# Side-chain swaps in a minibinder for a STAS/SEC14 domain protein

The target is a STAS/SEC14 domain-containing protein from Chloroflexota.

Target sequence: MTVTLTPTSLPYVYRMNWDANPDENDVRLAFIQIEERLNNSQKPVDIIVDITSNPRFPMRTTINGAARVNQHSMMGDWVVIGGNRAAQLIARSMNLFGKNNIYWYQTETEAFNHFEQNRKADGIR

Starting binder sequence: MKEEKKKEKKEIIKEYRELLKEAIKEKDEEQQVLFSLFLAILTGNKKAAKKYKKKAKKEFDPKAVDFLFNAFKAIN

Structure prediction before any mutation:
């Protein structure tokens, strides 16, 4: 649909792809899919949030879903790519509040480098 | 680290003020309420925070609003 969850080449890293005009149901279903991955995972799951299409998304449903999922013990890093100034500022604000697991980057390459650095530091992923 | 967070907080407040001005200009009610709430919490304006928390519960899930409110409040 307009918000999809796809695996990446990195284990336990999934890409949440956003089209320009997702509806509330698409967003809700995408967060349910993330929750299913978290429930079935033995290791932290990282999510790349790809909003490079600069979508007009339902703010209510997105905030509700993200807040619920972010409380899960297996939720790892959120790495946001693109979006408008508001999306960038929200990601920075959430990082400031002790959820230091939310990052923003301009490009997919920068996001990938984030995970490569973390994998080297951890030695496990 | 604490001094860097204070500096970052001041920058975030400035940017939310700019975004709020733009949301007002564009008549985006959801963003106006959300950014006003965040600003009220970040600046310690308890009266405004209570006002915008109520307004936000009309626009967003009340449970999500409570979560965000408590998260932003904890930084202070």
């Amino acid at each position: 649909m307009t918000v999809t969850l796809t695996p990446t080449s990195l284990p336990y890293v999934y890409r949440m792809n956003w089209d320009a005009n997702p509806d509330e149901n698409d967003v809700r279903l995408a967060f349910i899919q993330i929750e299913e991955r978290l429930n079935n995972s033995q290791k932290p799951v990282d999510i790349i949030v790809d909003i490079t299409s600069n979508p007009r998304f339902p703010m209510r449903t997105t905030i509700n879903g993200a807040a619920r999922v972010n409380q899960h013990s297996m939720m790892g890093d959120w790495v946001v790519i693109g979006g408008n100034r508001a999306a960038q500022l929200i990601a920075r604000s959430m990082n400031l509040f002790g959820k230091n697991n939310i990052y923003w980057y301009q490009t997919e390459t920068e996001a990938f480098n984030h995970f490569e650095q973390n994998r080297k530091a951890d030695g496990i992923r | 680290m604490k001094e860097e967070k204070k500096k970052e907080k001041k920058e975030i407040i400035k940017e939310y003020r700019e975004l709020l001005k733009e949301a007002i200009k564009e008549k985006d009610e959801e963003q106006q309420v959300l950014f006003s709430l965040f600003l009220a919490i970040l600046t310690g304006n308890k009266k405004a925070a209570k006002k915008y928390k109520k307004k936000a519960k009309k626009e967003f899930d009340p449970k999500a609003v409570d979560f965000l409110f408590n998260a932003f409040k904890a930084i202070n």

All structures and changes in binding described here are computed predictions, not measurements.

## I12W and F72L

Q: The starting design is the first template, meaning the best design so far. Its Ile12 rests on target Leu89, and its Phe72 on target Ser93 and Met94. How does I12W with F72L change binding?

A: It is predicted to erode binding severely. The variant cannot be placed on the target with confidence, so no contacts can explain the loss or assign it to either swap.

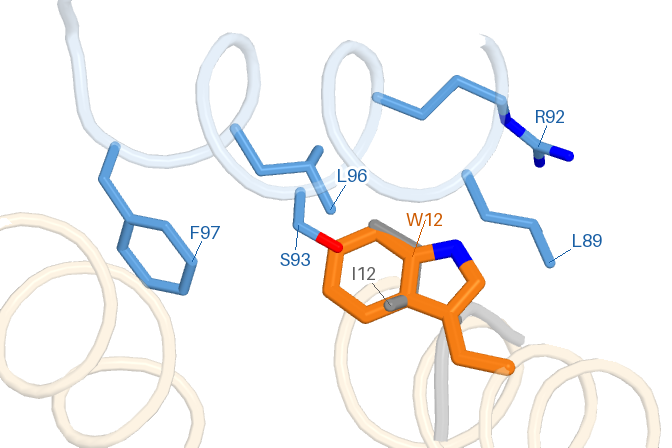
I12W is shown with the old side chain in gray, the new one in orange, and target Leu89, Arg92, Ser93, Leu96 and Phe97 in blue. These views use one predicted model apiece and draw its polar contacts as dashes; the text goes by what most predictions agree on, which may be fewer bonds.

## F60Y, D61E and F67Y

Q: In a binder loop, Phe60 touches target Met59, Arg60 and Ile63, and Asp61 touches target Asn64. Binder Phe67, in helix 4, meets target Ala67. Do F60Y, D61E and F67Y compromise predicted binding?

A: No, they strengthen predicted binding, and this variant becomes the template. Binder Tyr60 keeps the same partners, while Glu61 adds a backbone hydrogen bond with target Asn64. Binder Tyr67 extends to target Gln71 and Met94 and hydrogen-bonds to target Asn70, and binder Ala71 now meets Met94 too. A hydroxyl at position 67 plausibly suits the polar rim of this hydrophobic patch, though no swap is tested alone.

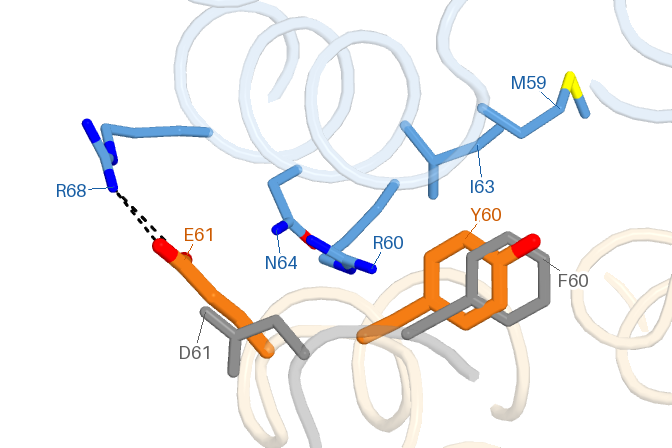
F60Y and D61E are shown with target Met59, Arg60, Ile63, Asn64 and Arg68.

## E61D and K63V

Q: Binder Glu61 lies against target Asn64 and shares a backbone hydrogen bond with it, while Lys63 in binder helix 4 has no lasting partner. What is the expected outcome of E61D with K63V?

A: Predicted binding is diminished, so the template stands. Binder Asp61 preserves those contacts, and Val63 only grazes target Gln71. The contacts do not explain the decline.

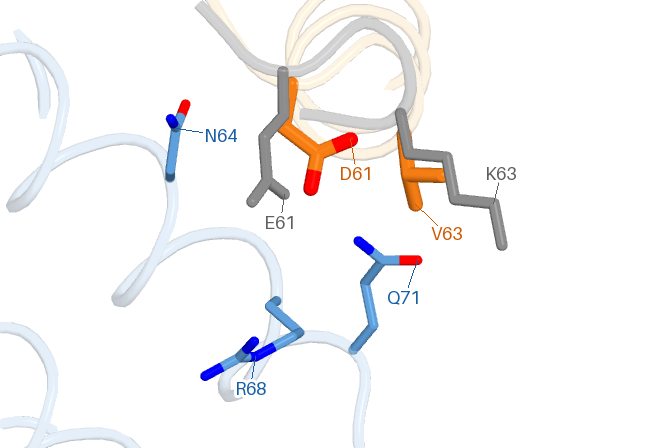
E61D and K63V appear beside target Asn64, Arg68 and Gln71.

## I12F and Q31F

Q: Ile12 in binder helix 1 sits against target Leu89, Arg92 and Leu96, and Gln31 in binder helix 2 against target Met59. Is weaker binding expected with I12F and Q31F than with the template?

A: Yes, much weaker binding is predicted. Binder Phe12 adds target Ser93 and binder Phe31 adds target Ala86, but binder Tyr60 and Ala71 lose target Met59 and Met94, respectively. The bulkier rings may shift how the binder sits, gaining local contact at the expense of packing elsewhere.

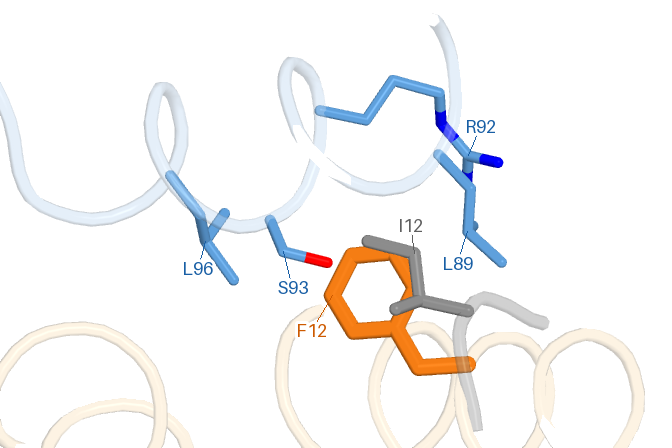
I12F is shown among target Leu89, Arg92, Ser93 and Leu96.

## K5R and F38V

Q: Lys5 in binder helix 1 brushes target Leu96, and Phe38 in binder helix 2 presses on target Ile90. What is the call on K5R with F38V: keep, cut, or indifferent?

A: Cut; predicted binding worsens greatly. Binder Arg5 reaches target Phe97, but Val38 has no lasting partner, and binder Ile12 and Tyr60 lose target Arg92 and Met59, respectively. Valine is probably too short to replace the ring against Ile90, although K5R may share the blame.

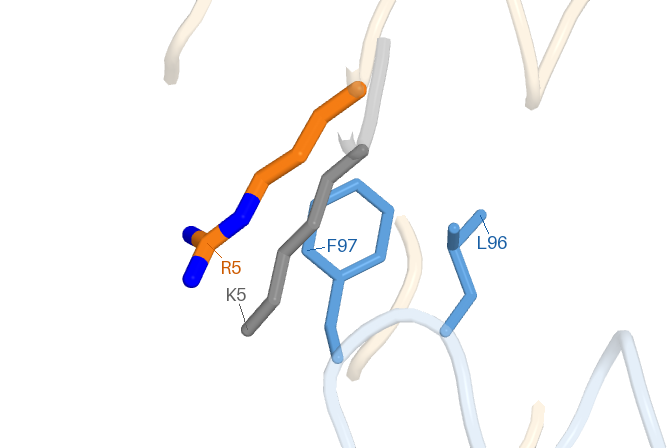
K5R appears with target Leu96 and Phe97.

## Y16M and E22P

Q: In binder helix 1, Tyr16 leans on target Leu89 and hydrogen-bonds to its backbone and to target Ser93. Binder Glu22 forms a salt bridge with target Arg85. Does Y16M with E22P strengthen or weaken the modelled complex?

A: It weakens the modelled complex. Binder Met16 still touches Leu89 but lacks the hydroxyl for those hydrogen bonds, and Pro22 gives up the salt bridge. Either loss could matter, as could proline's tendency to disturb a helix.

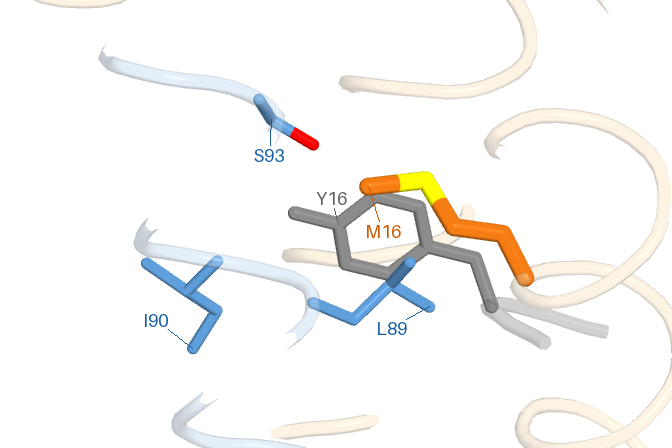
Y16M is shown beside target Leu89, Ile90 and Ser93.

## L68F and A71V

Q: In binder helix 4, Leu68 only skims target Ile63 and Met94, while Ala71 meets target Met94 and Phe97. How does L68F with A71V change binding?

A: It boosts predicted binding, and both swaps enter the template. Binder Phe68 settles against target Ile63, Ala67 and Met94, while binder Val71 retains Met94 but not Phe97. The larger ring probably fills hydrophobic space between the two target helices that leucine leaves open, though valine may also contribute.

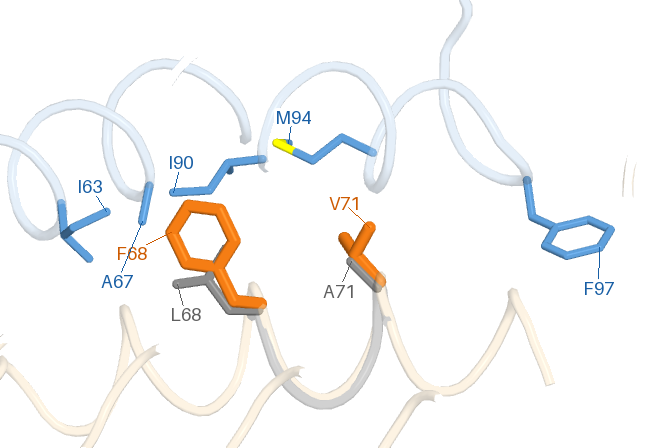
L68F and A71V appear with target Ile63, Ala67, Ile90, Met94 and Phe97.

## I12V, E30N and F35Y

Q: Binder Ile12 contacts target Leu89, Arg92 and Leu96. In binder helix 2, Glu30 forms a salt bridge with target Arg60, and Phe35 touches target Ala86. Do I12V, E30N and F35Y compromise predicted binding?

A: Yes, predicted binding is compromised. Binder Val12 no longer reaches Leu96, Asn30 loses the salt bridge, and Tyr35 only grazes target Met59 and Ala86. Each site loosens, so any of them could account for the result.

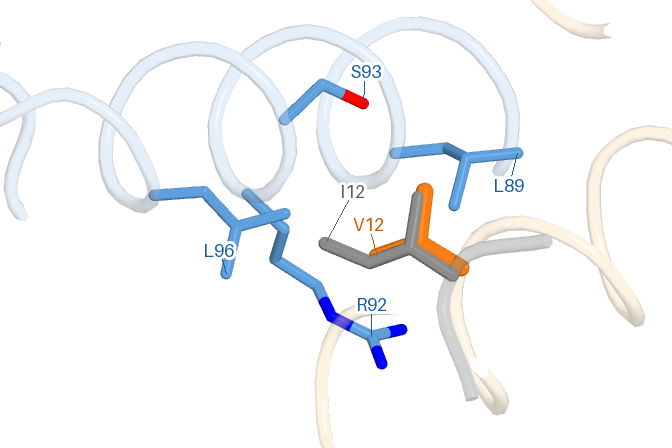
I12V is shown with target Leu89, Arg92, Ser93 and Leu96.

## I12F and N70K

Q: Binder Ile12 lies against target Leu89, Arg92 and Leu96, whereas Asn70 in binder helix 4 has no regular partner. What is the expected outcome of I12F with N70K?

A: Diminished binding is expected. Binder Phe12 keeps the same neighbors, and Lys70 finds no lasting contact. Elsewhere, binder Phe38 and Val71 lose target Ile90 and Met94, respectively, and binder Glu30 approaches the like-charged target Glu24. Again, a ring at position 12 may disturb the fit farther away.

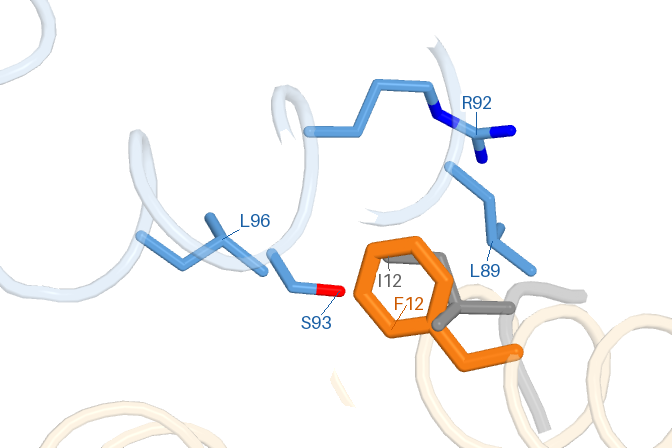
I12F appears next to target Leu89, Arg92, Ser93 and Leu96.

## E11Y and F72Q

Q: Glu11 in binder helix 1 brushes target Arg92, and Phe72 in binder helix 4 rests on target Ser93. Is the variant with E11Y and F72Q predicted to bind less well than the template?

A: Yes, far weaker binding is predicted. Binder Tyr11 lies against Arg92, but Gln72 makes no lasting contact with the target. Trading a hydrophobic ring for a flexible polar side chain seems the likelier cause.

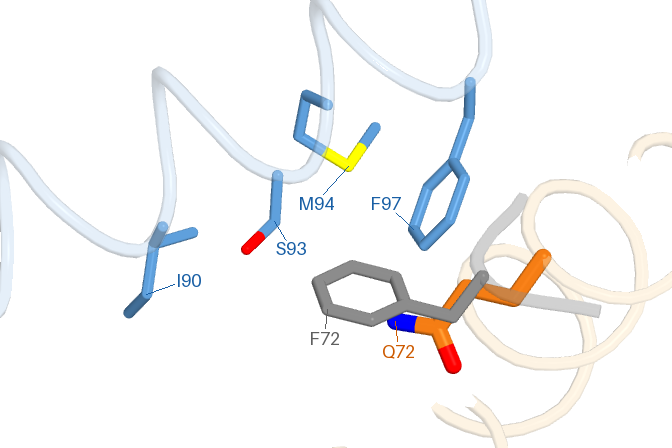
F72Q is shown with target Ile90, Ser93, Met94 and Phe97.

## E11L and F72W

Q: With binder Glu11 grazing target Arg92 and binder Phe72 against target Ser93, what is the call on E11L with F72W: keep, cut, or indifferent?

A: Cut; computed binding worsens sharply. Binder Leu11 remains a glancing contact. Binder Trp72 touches target Ser93 and Met94, but binder Phe38 leaves target Ile90, and binder Glu61 loses the salt bridge it makes with target Arg68 in the template. Tryptophan may be too large here, which would mean that being aromatic is not enough.

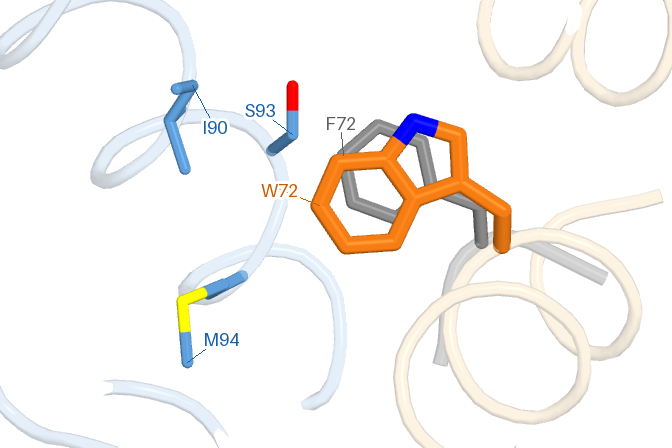
F72W appears beside target Ile90, Ser93 and Met94.

## Y16K and L19P

Q: In binder helix 1, Tyr16 touches target Leu89 and hydrogen-bonds to target Ser93, while Leu19 nestles against target Arg85, Ala86 and Leu89. Does Y16K with L19P strengthen or weaken the modelled complex?

A: It is predicted to weaken it greatly, and no reliable bound arrangement emerges. Judging from chemistry alone, proline may break the helix, and lysine brings a positive charge toward a target face that already carries arginines.

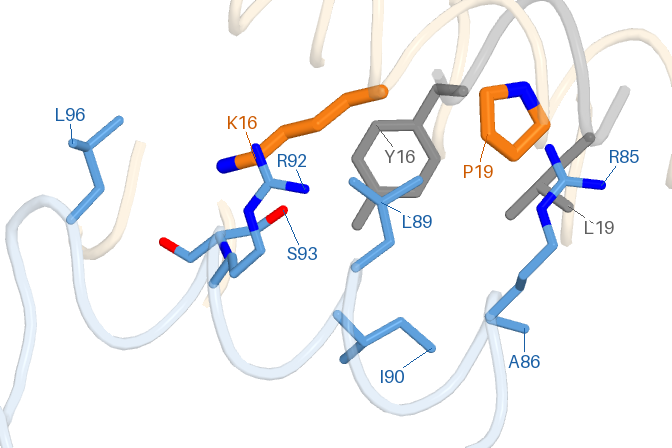
Y16K and L19P are shown with the variant laid onto the template's pose, near target Arg85, Ala86, Leu89, Arg92 and Ser93.

## E22W, F72H and I75L

Q: Binder Glu22 pairs with target Arg85, and binder Phe72 meets target Ser93. Ile75, in the binder's tail, touches target Ser93, Leu96 and Phe97. How do E22W, F72H and I75L change binding?

A: They erode predicted binding severely, leaving the binder's placement too uncertain to read contacts from. Removing the acid opposite Arg85 and putting a more polar ring at position 72 are both plausible causes.

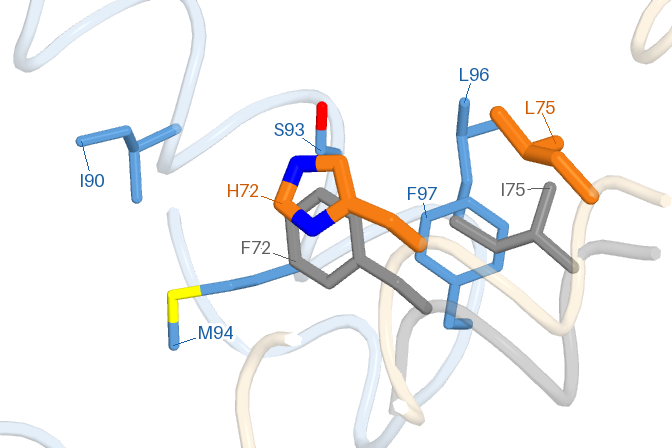
I75L and F72H appear with target Ile90, Ser93, Met94, Leu96 and Phe97.

## I12F and I75L

Q: Binder Ile12 contacts target Leu89, Arg92 and Leu96, and binder Ile75 contacts target Ser93, Leu96 and Phe97. Does I12F with I75L compromise modelled binding?

A: Yes, modelled binding is compromised. Binder Phe12 adds Ser93, but Leu75 retains only Phe97. Binder Tyr67 also loses its hydrogen bond to target Asn70, and binder Val71 leaves target Met94. Every variant with Phe12 loses this contact between position 71 and Met94, which suggests that the ring unsettles helix 4.

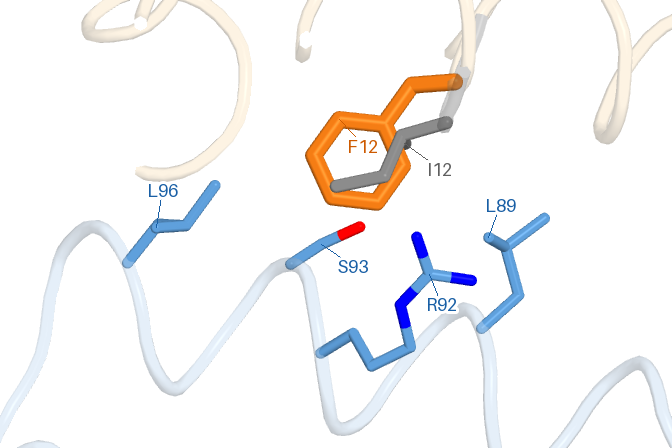
I12F is drawn with target Leu89, Arg92, Ser93 and Leu96.

## E61A and F72V

Q: Binder Glu61 has a backbone hydrogen bond with target Asn64 and a salt bridge with target Arg68, while binder Phe72 rests on target Ser93. What is the expected outcome of E61A with F72V?

A: Much diminished binding is expected. Binder Ala61 merely brushes Asn64, and Val72 meets target Phe97 in place of Ser93. Binder Gln31, Leu34 and Val71 also lose their hold on target Met59, Ile63 and Met94, respectively. Shrinking both side chains seems to let the binder slip.

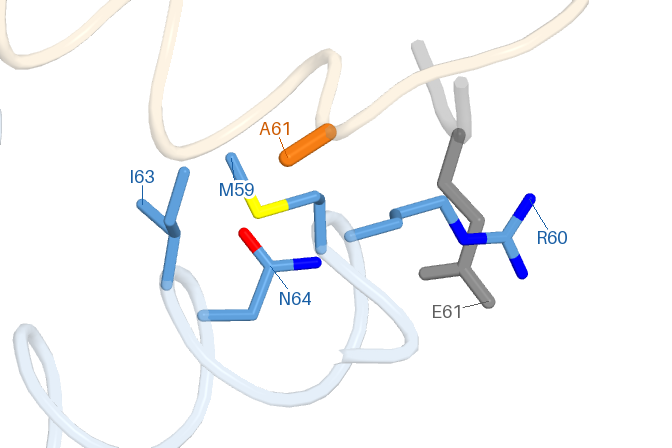
E61A is shown with the old binder laid onto the new pose, beside target Met59, Arg60, Ile63 and Asn64.

## E18F, L34N and V71I

Q: Glu18 in binder helix 1 forms a salt bridge with target Arg85, Leu34 in helix 2 touches target Ile63, and Val71 in helix 4 touches target Met94. Is weaker binding expected with E18F, L34N and V71I?

A: Yes, much weaker binding is predicted. Binder Phe18 lies against Arg85 but cannot pair with its charge, and Asn34 leaves Ile63. Binder Ile71 adds target Lys99, while binder Glu22 and Glu61 lose their salt bridges. The lost charge pairing and hydrophobic packing probably outweigh that addition.

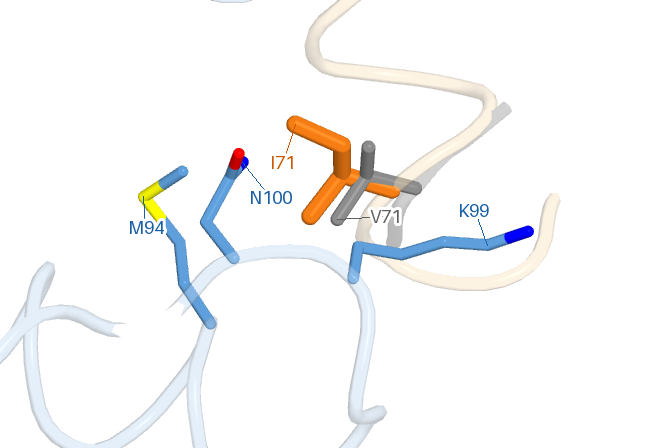
V71I appears with target Met94, Lys99 and Asn100.

## E15G and N70K

Q: Glu15 in binder helix 1 touches target Leu89 and forms a salt bridge with target Arg92, while binder Asn70 has no regular partner. What is the call on E15G with N70K: keep, cut, or indifferent?

A: Keep; predicted binding improves, and this variant becomes the template. Binder Gly15 only skims target Arg85 and Leu89, Lys70 makes no lasting contact, and binder Tyr16 regains its hydrogen bond to the Leu89 backbone. The contacts explain little, since a salt bridge is lost and glycine usually destabilizes helices. Removing the side chain might let helix 1 sit closer, but neither swap is isolated.

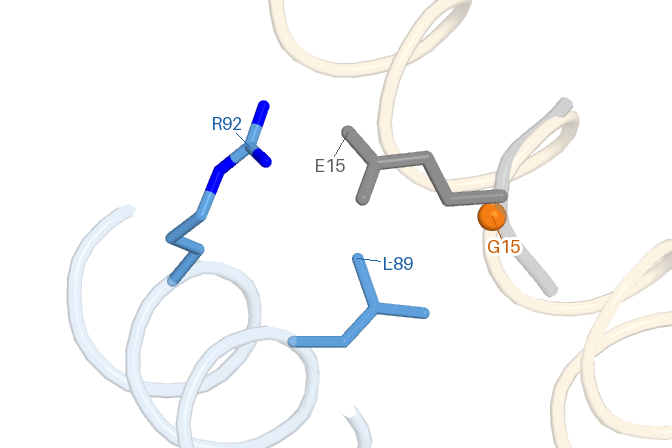
E15G is shown beside target Leu89 and Arg92.

## Y60F and F68V

Q: Binder Tyr60 rests on target Arg60 and Ile63, and binder Phe68 on target Ile63, Ala67 and Met94. Does Y60F with F68V strengthen or weaken the predicted complex?

A: It weakens the predicted complex. Binder Phe60 keeps its partners and adds target Met59, whereas Val68 scarcely reaches Ile63. The likely cause is space left empty at position 68, where leucine also makes only light contact.

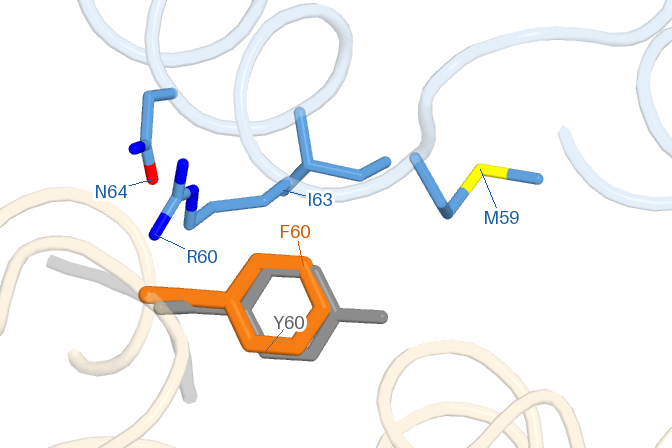
Y60F appears with target Met59, Arg60, Ile63 and Asn64.

## Y60F and K63V

Q: Binder Tyr60 touches target Arg60 and Ile63, and binder Lys63 grazes target Gln71. How does Y60F with K63V change binding?

A: It leaves predicted binding about as it is, and the template stays. Binder Phe60 and Leu34 add target Met59, and binder Val63 still only brushes Gln71. Unless their effects cancel, both swaps are tolerated. That points to F68V and E61D as the costly members of the earlier pairs, though E61D is tested on a different template.

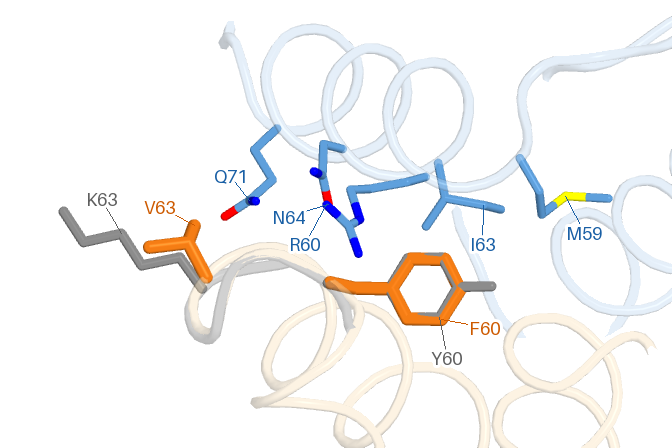
Y60F and K63V are shown with target Met59, Arg60, Ile63, Asn64 and Gln71.

## The resulting design

The best design overall is the template established by E15G and N70K, which also carries F60Y, D61E, F67Y, L68F and A71V. It is predicted to bind far better than the starting design, and its interface is modelled with confidence.

Final binder sequence: MKEEKKKEKKEIIKGYRELLKEAIKEKDEEQQVLFSLFLAILTGNKKAAKKYKKKAKKEYEPKAVDYFFKVFKAIN

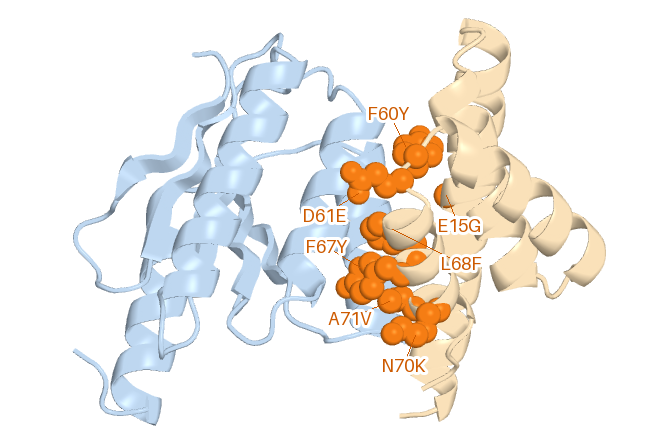
The whole final complex is shown with the target in pale blue, the binder in pale orange, and side chains that differ from the start as orange spheres.

## What this target wants from a binder

The predictions favor closely fitted hydrophobic side chains across two target helices, with polar partners around the rim. Because the swaps come in groups, each positional preference is an inference.

In binder helix 4, they favor Phe68 against target Ile63, Ala67 and Met94, with binder Val71 alongside and binder Tyr67 hydrogen-bonding to target Asn70. Binder Phe72, against target Ser93, looks especially hard to replace: every variant with leucine, glutamine, tryptophan, histidine or valine there is predicted to bind far worse.

In binder helix 1, they favor a medium-sized Ile12 over valine or an aromatic ring, Tyr16 for hydrogen bonds to target Leu89 and Ser93, and Leu19 for hydrophobic packing. From binder helix 2, the hydrophobic Leu34 and Phe38 cover target Ile63 and Ile90. Binder position 60 appears to accept tyrosine or phenylalanine.

Around the rim, they favor acids opposite the target's arginines: binder Glu8 for Arg92, Glu18 and Glu22 for Arg85, and Glu61 for Arg68. The salt bridge from binder position 15 appears dispensable.

The predictions disfavor proline in helix 1, smaller or more polar replacements at the hydrophobic anchors, and extra bulk where a side chain already fits.